Q: The site on this DUF86 domain-containing protein from Dictyoglomus mixes greasy side chains with acids, bases and polar groups, along helices and a short strand. How can a nanobody cover the grease without stranding polar groups away from water?

The target sequence is: MIVKDRVKKLEEIINTLEELKNRFSLEDIKRNKITQWALKYGIYLCITGIGEIACGIIDERKLGNAKNYKECIALLGDNNILDKSSVEKLISYINIREMLKRSYIDVDLEKLYLLTEKLDFFKDLISKFKNFV

The starting nanobody is: EVQLVESGGGLVQAGGSLRLSCAASGSISEDSSVGWYRQAPGKQRVVVASIFVLDVTLYSNSVKGRFTISRDNAKNTVYLQMNSLKPEDTAVYYCWLNVGFRSDYWGQGTQVTVSS

Folding the sequences together gives this model.
Amino acid sequence: MIVKDRVKKLEEIINTLEELKNRFSLEDIKRNKITQWALKYGIYLCITGIGEIACGIIDERKLGNAKNYKECIALLGDNNILDKSSVEKLISYINIREMLKRSYIDVDLEKLYLLTEKLDFFKDLISKFKNFV
Amino acid sequence: EVQLVESGGGLVQAGGSLRLSCAASGSISEDSSVGWYRQAPGKQRVVVASIFVLDVTLYSNSVKGRFTISRDNAKNTVYLQMNSLKPEDTAVYYCWLNVGFRSDYWGQGTQVTVSS
């Protein structure tokens, strides 16, 4: 899948998370397991999509060798595509994704919900990525 | 590089409380990930609690409701308040800090022993 297609898919994921946020309050989500799964998996897919796009840019532009999403994001920083603050923030999001994969980890739903209030950061990131497609 | 030093461990009876502290030699930003891991004898080191960007907090199921992670970035310190301690919580507790791809830092650990 080329980077352009991955960006389009990420936009669809972000739009779905916005719909979830607009249709359900945090209290609604706390009472409904199905919406909790949708929130958790939607966040997981969003962060995964960012990692896939980062690695796609690295590969298409021959910007280095990377073994995982964190390496890909670091290389975007090394090549001045992302600033240091953005790289640190994305690494922290990758850490969240890694923890969400673990069955013995529980997340404070209120805190996870805060990520849906920061979707503008992800949209700005997409705009930057589109400059490289 | 950043050095992490844990303190506050010790021997406590079941049902008791302890507060662990982790002093960092460098700045902890709000974008940094911080956490506590523990390792019981003969077991793998596993996550206990973590704070990520936007204060996203995660707890292992075994400690949720009993342990509280917090941080004071002005003091470069991470805390773990441990209440209602159980013998199963006996382990070496390690502070963890991540500030970037190759910037994982670990403390030397502090022993927590919970007697029945």

A: Its loops have to complement both the shape and the chemistry. Every structure and outcome here comes from a prediction model rather than a measurement, and real binding may differ. Numbering is sequential along each chain, with no antibody scheme, and mutations are always in the binder.

Q: Take D31->N + D55->N. In CDR1, D31 lies against target K89 and the like-charged E88, while D55 in CDR2 grazes target K111.

A: This variant ranks far worse than the start, and the model cannot place it reliably. Removing an acid near E88 looks sensible, but both aspartates also neighbor lysines, whose attraction may matter. Neither mutation can be blamed separately.

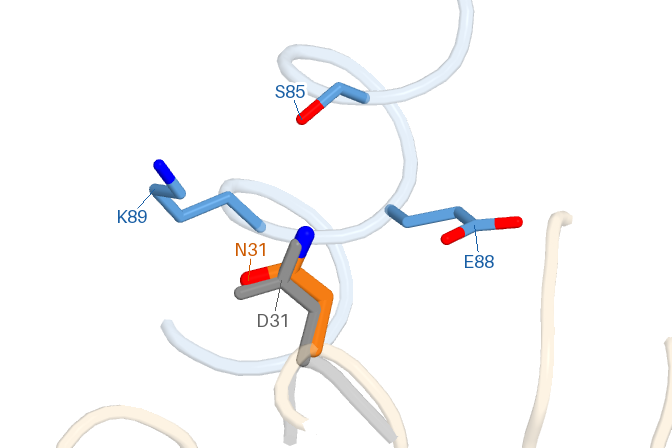
D31->N overlaid on the earlier pose near target S85, E88 and K89, with the old side chain gray, the new one orange and target residues blue. Throughout, dashed lines are the polar contacts of just the one model drawn; some don't hold up in repeat predictions, and the text doesn't count them.

Q: What about V56->I? This CDR2 valine rests against target I96, K111 and L115.

A: It is predicted to be deleterious. Isoleucine reaches the same partners, while framework N61 loses a hydrogen bond to the backbone of target Y104. The extra carbon may nudge a loop that already fits.

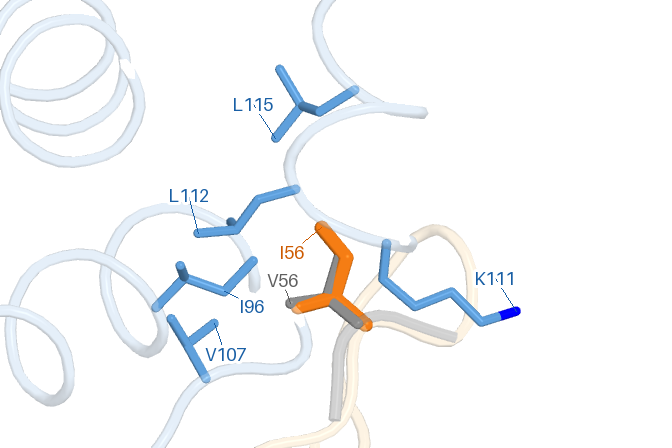
V56->I among target I96, V107, K111, L112 and L115.

Q: And V99->R, where the CDR3 valine only brushes target E88?

A: It ranks worse, so the start remains the current lead. Arginine makes no salt bridge with E88 and stays peripheral. Elsewhere, binder N61 gains a hydrogen bond to the target S103 backbone and binder V47 leaves target I105, but these shifts offer no clear explanation.

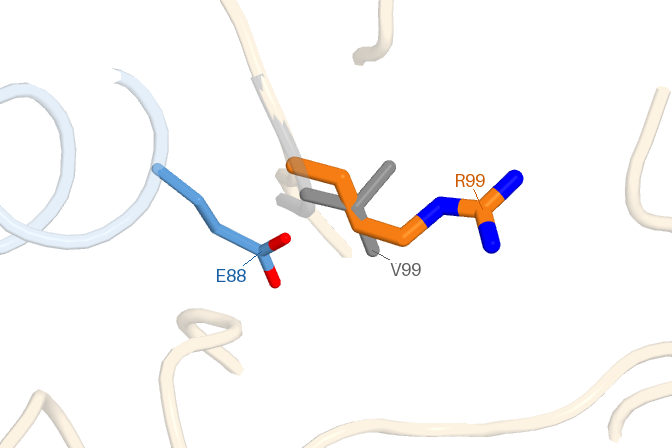
V99->R beside target E88.

Q: How does L54->D fare? The CDR2 leucine touches target L115 and K118.

A: The mutation is predicted to be strongly beneficial, and this variant becomes the current lead. Aspartate keeps both neighbors, forms a salt bridge with K118 and hydrogen-bonds to target Y93. Binder S32 also gains a hydrogen bond to target E88. Leucine probably leaves a polar opportunity unused here.

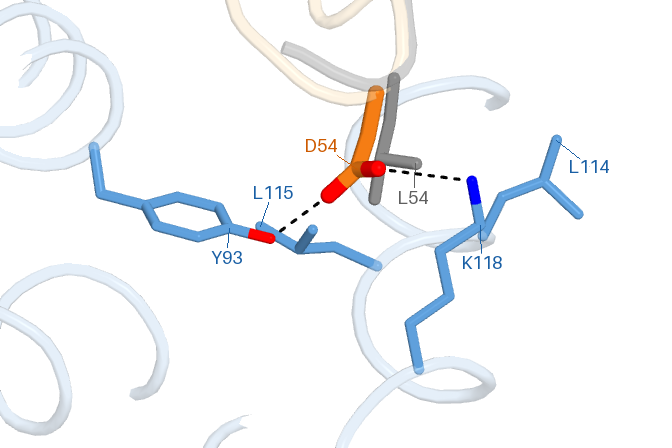
L54->D with target Y93, L114, L115 and K118.

Q: Consider S33->T. This CDR1 serine hydrogen-bonds to target S92 and N95.

A: Against the current lead, it ranks far worse. Threonine keeps those bonds, but framework V47 loses contact with target M99 and binder N61 switches backbone partners. The added methyl may shift how the nanobody sits against the helix.

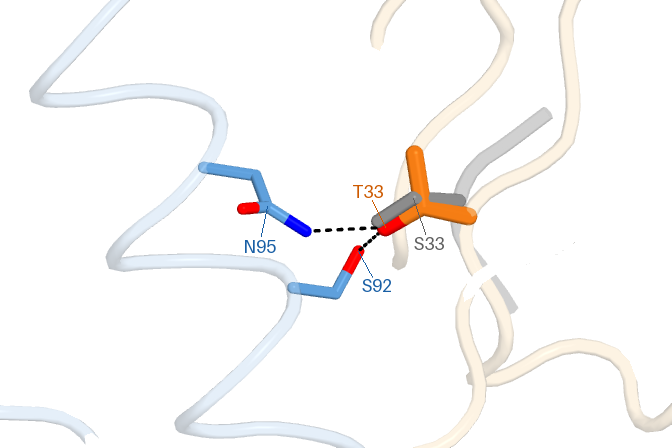
S33->T facing target S92 and N95.

Q: What happens with D54->L + V99->I? D54 engages target Y93, L115 and K118, and V99 skims target E88.

A: The pair is predicted to be strongly deleterious. Leucine still touches L115 and K118 but gives up the hydrogen bond and salt bridge, while isoleucine remains marginal. The earlier single mutation at 54 points to the leucine, although isoleucine may contribute.

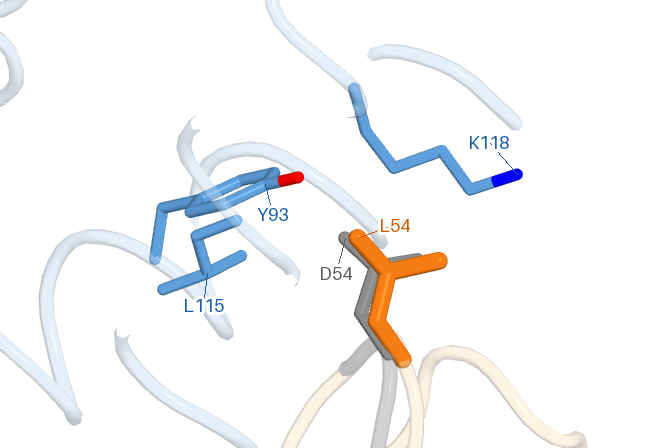
D54->L with target Y93, L115 and K118.

Q: Take S29->H + D55->K. In the current lead, CDR1's S29 hydrogen-bonds to target E88, and D55 leans on target K111.

A: This ranks far worse, with no dependable binding mode. A lysine beside K111 could be repelled, and histidine may not reproduce serine's bond, but the two effects cannot be separated.

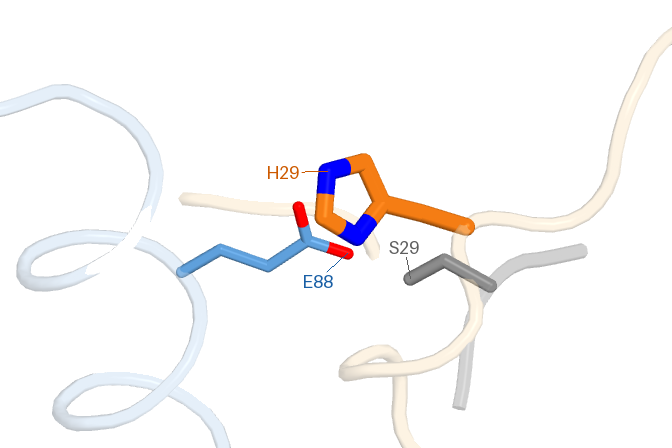
S29->H overlaid on the earlier pose near target E88.

Q: And S33->Y, at the serine bonded to target S92 and N95?

A: A strongly deleterious effect is predicted, and the complex has no convincing arrangement. An aromatic ring probably cannot fit where a small hydroxyl meets the helix so closely.

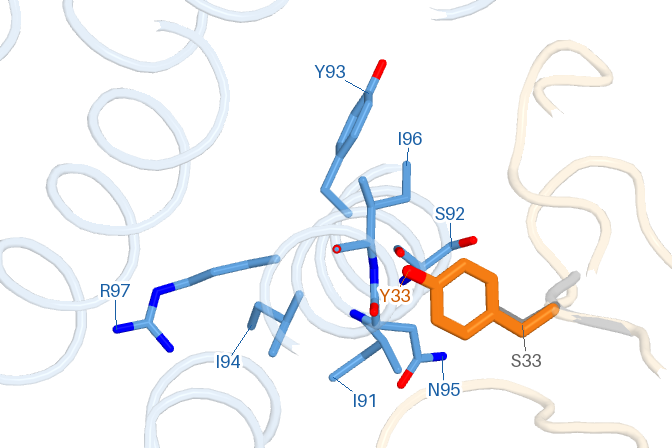
S33->Y overlaid on the earlier pose beside target residues I91 through R97.

Q: What does F52->L do? This CDR2 ring covers target N95, I96 and M99.

A: The variant ranks far worse, and its placement becomes uncertain. Leucine is also hydrophobic, so the likely loss is the broad, flat surface that phenylalanine lays across the helix.

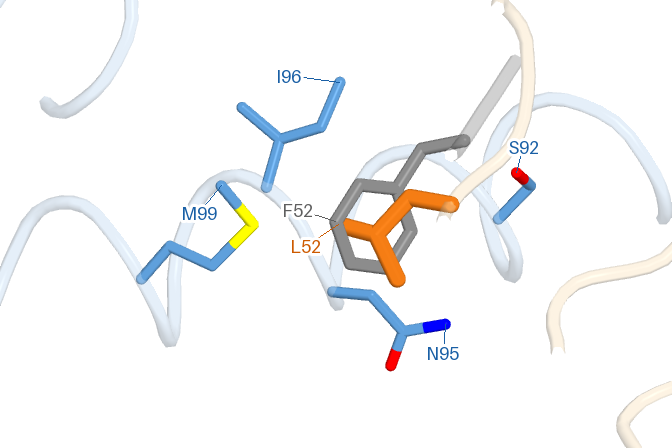
F52->L with target S92, N95, I96 and M99.

Q: How about V99->K, at the valine just within reach of target E88?

A: It is predicted to be beneficial and joins D54 in the current lead. Lysine itself hardly touches E88. Instead, binder R102 gains a salt bridge to target E71, while binder N98 loses its hydrogen bond to target N95. The effect may come through CDR3's conformation; charge alone is a poor explanation, since arginine ranked worse in the starting design.

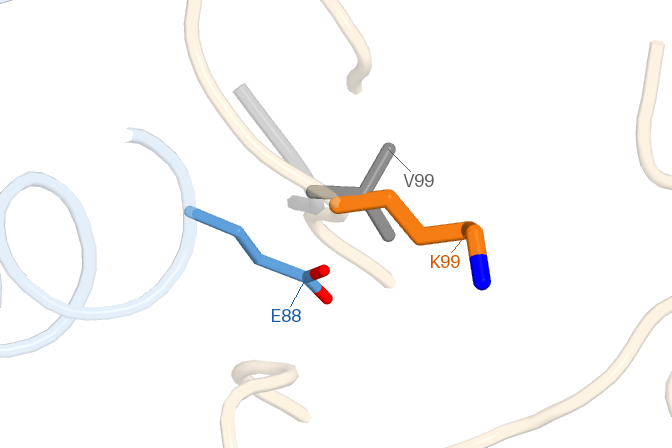
V99->K beside target E88.

Q: Consider V56->I + N98->Q. V56 now contacts target I96 and L115, and CDR3's N98 lightly touches target E88, I91 and N95.

A: Together they rank worse. Isoleucine adds contact with target K111, and glutamine meets I91 and hydrogen-bonds to target K70 and N95. However, binder D54 loses its close fit against target L115 and K118, and binder R102 loses its salt bridge. Those losses may outweigh the gains, and V56->I is already unfavorable alone.

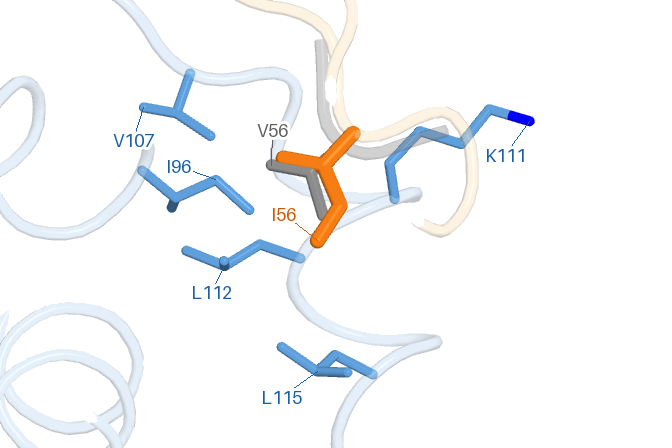
V56->I among target I96, V107, K111, L112 and L115.

Q: What about T57->L? This CDR2 residue pairs with target D108 backbone to backbone.

A: The prediction is that it is deleterious. The backbone bond survives, and leucine adds contact with D108. A greasy group is probably a poor neighbor for that acid, and threonine's branched shape may better suit an extended backbone.

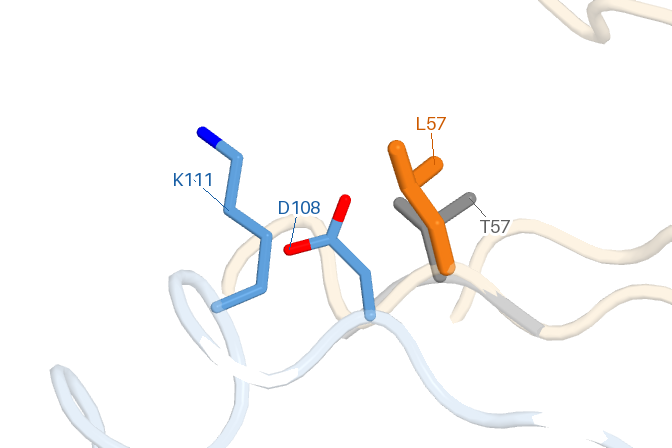
T57->L near target D108 and K111.

Q: Take S33->N + F101->I. S33 bonds to target S92 and N95, while F101 in CDR3 lies across target K70, E71 and A74.

A: This variant ranks worse. Asparagine bonds to S92 but not N95, and isoleucine no longer reaches A74. Binder S32 also loses its bond to target E88, suggesting a disturbed CDR1, though either mutation could be responsible for the decline.

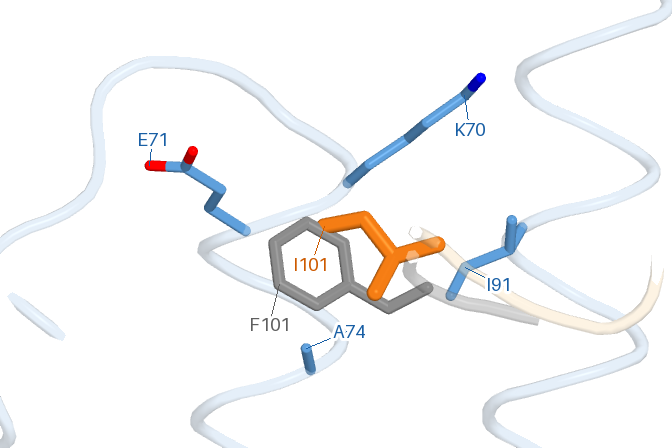
F101->I with target K70, E71, A74 and I91.

Q: And L58->A + K99->R? CDR2's L58 contacts target M99, I105 and V107, while binder K99 grazes target E88.

A: The combination ranks better, and both mutations enter the current lead. Alanine keeps M99 and V107, and arginine stays peripheral. Binder V47 now reaches I105, and framework K64 forms a salt bridge with target D106, although binder R102 loses its own. A smaller residue at 58 may let the nanobody settle against the strand, but neither mutation is isolated in this background.

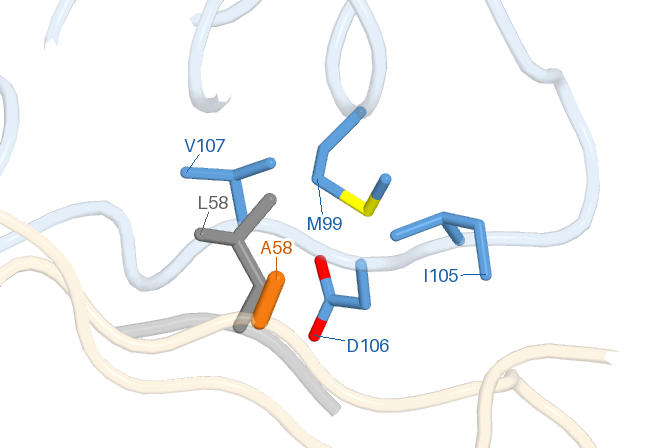
L58->A with target M99, I105, D106 and V107.

Q: How does G100->M fare? This CDR3 glycine scarcely touches target I91.

A: It is predicted to be strongly deleterious. Methionine lies against target E88, and binder W96 loses contact with target N95. The loop may need glycine's backbone freedom, or simply lack room for a side chain.

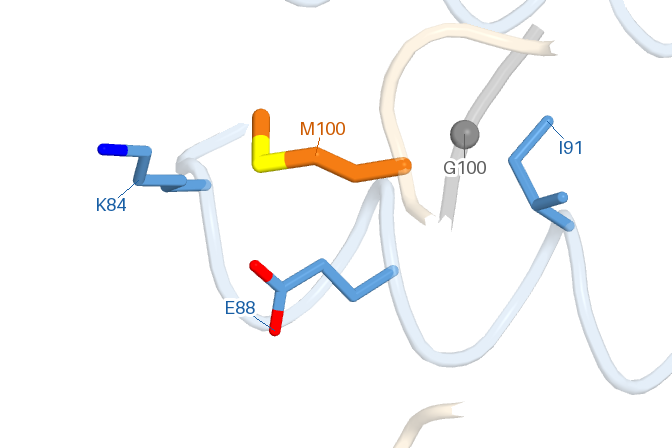
G100->M near target K84, E88 and I91.

Q: Consider D54->W. The aspartate hydrogen-bonds to target Y93, touches L115 and forms a salt bridge with K118.

A: It is predicted to be neutral, so the current lead keeps aspartate. Tryptophan loses the salt bridge but still hydrogen-bonds to Y93 and spreads over target K89, Y93, L115 and K118. Binder D31 gains a salt bridge with K89. Broader contact may offset the lost charge, and the Y93 bond is something both residues offer that leucine cannot.

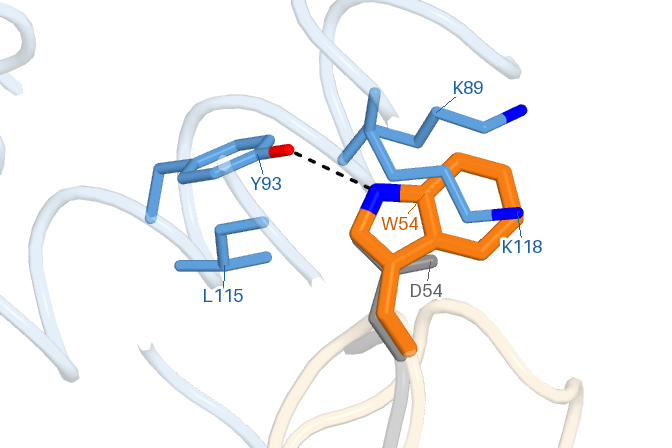
D54->W with target K89, Y93, L115 and K118.

Q: What about A58->R, where alanine sits against target M99 and V107?

A: It ranks far worse, and no trustworthy complex emerges. Arginine would probably force a long, charged side chain into a confined hydrophobic patch.

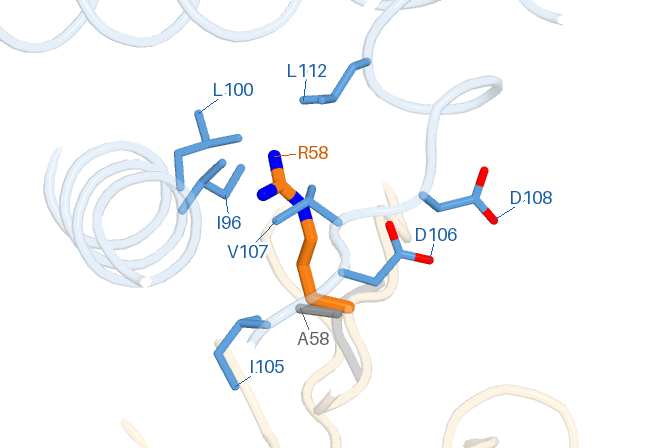
A58->R overlaid on the earlier pose near target I96, L100, I105 through D108, and L112.

Q: Take S33->A + N98->R. S33 hydrogen-bonds to target S92 and N95, and in the current lead N98 again bonds to N95.

A: The predicted effect is strongly deleterious. Alanine loses serine's hydrogen bonds. Arginine leaves N95, meets target I91 and approaches the like-charged target K70, while binder W96 also loses N95. Both lost bonding and repulsion are plausible causes.

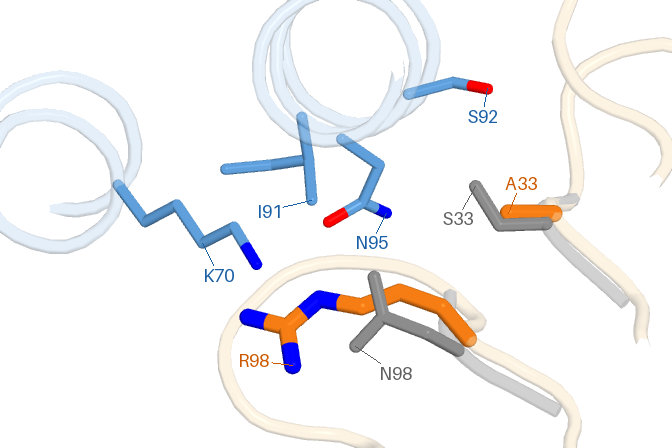
S33->A + N98->R with target K70, I91, S92 and N95.

Q: Which design comes out best overall?

A: The one carrying L54->D + L58->A + V99->R. It ranks far better than the start, with a confidently predicted interface.

Its sequence is: EVQLVESGGGLVQAGGSLRLSCAASGSISEDSSVGWYRQAPGKQRVVVASIFVDDVTAYSNSVKGRFTISRDNAKNTVYLQMNSLKPEDTAVYYCWLNRGFRSDYWGQGTQVTVSS

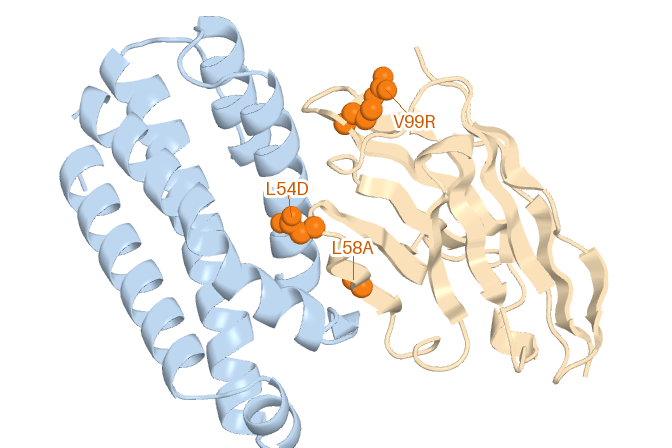
The final complex, with the target pale blue, the binder pale orange and side chains differing from the start as orange spheres.

Q: What does this target want from a binder?

A: The predictions favor a close fit to the helix bearing target S92, N95, I96 and M99, with a small hydroxyl at binder 33, an aromatic ring at 52 and valine over isoleucine at 56. Binder 54 does best with a side chain that hydrogen-bonds to target Y93, whether an aspartate also paired with K118 or a broad tryptophan.

Binder T57, Y59 and N61 pair with the backbone of target D108, D106 and Y104, respectively, and binder K64 adds a salt bridge to D106. Between them, binder 58 suits an uncharged residue, alanine in the best design. CDR3 keeps N98 bonded to target N95, glycine at 100 and phenylalanine at 101, while the value of a basic residue at binder 99 depends on context.

The predictions disfavor extra bulk at binder 33, 56 and 100, leucine at 52, 54 or 57, and arginine at 58. More tentatively, because these changes only appear in pairs, they argue against removing the acids at 31 and 55 or placing positive charges beside target K70 and K111.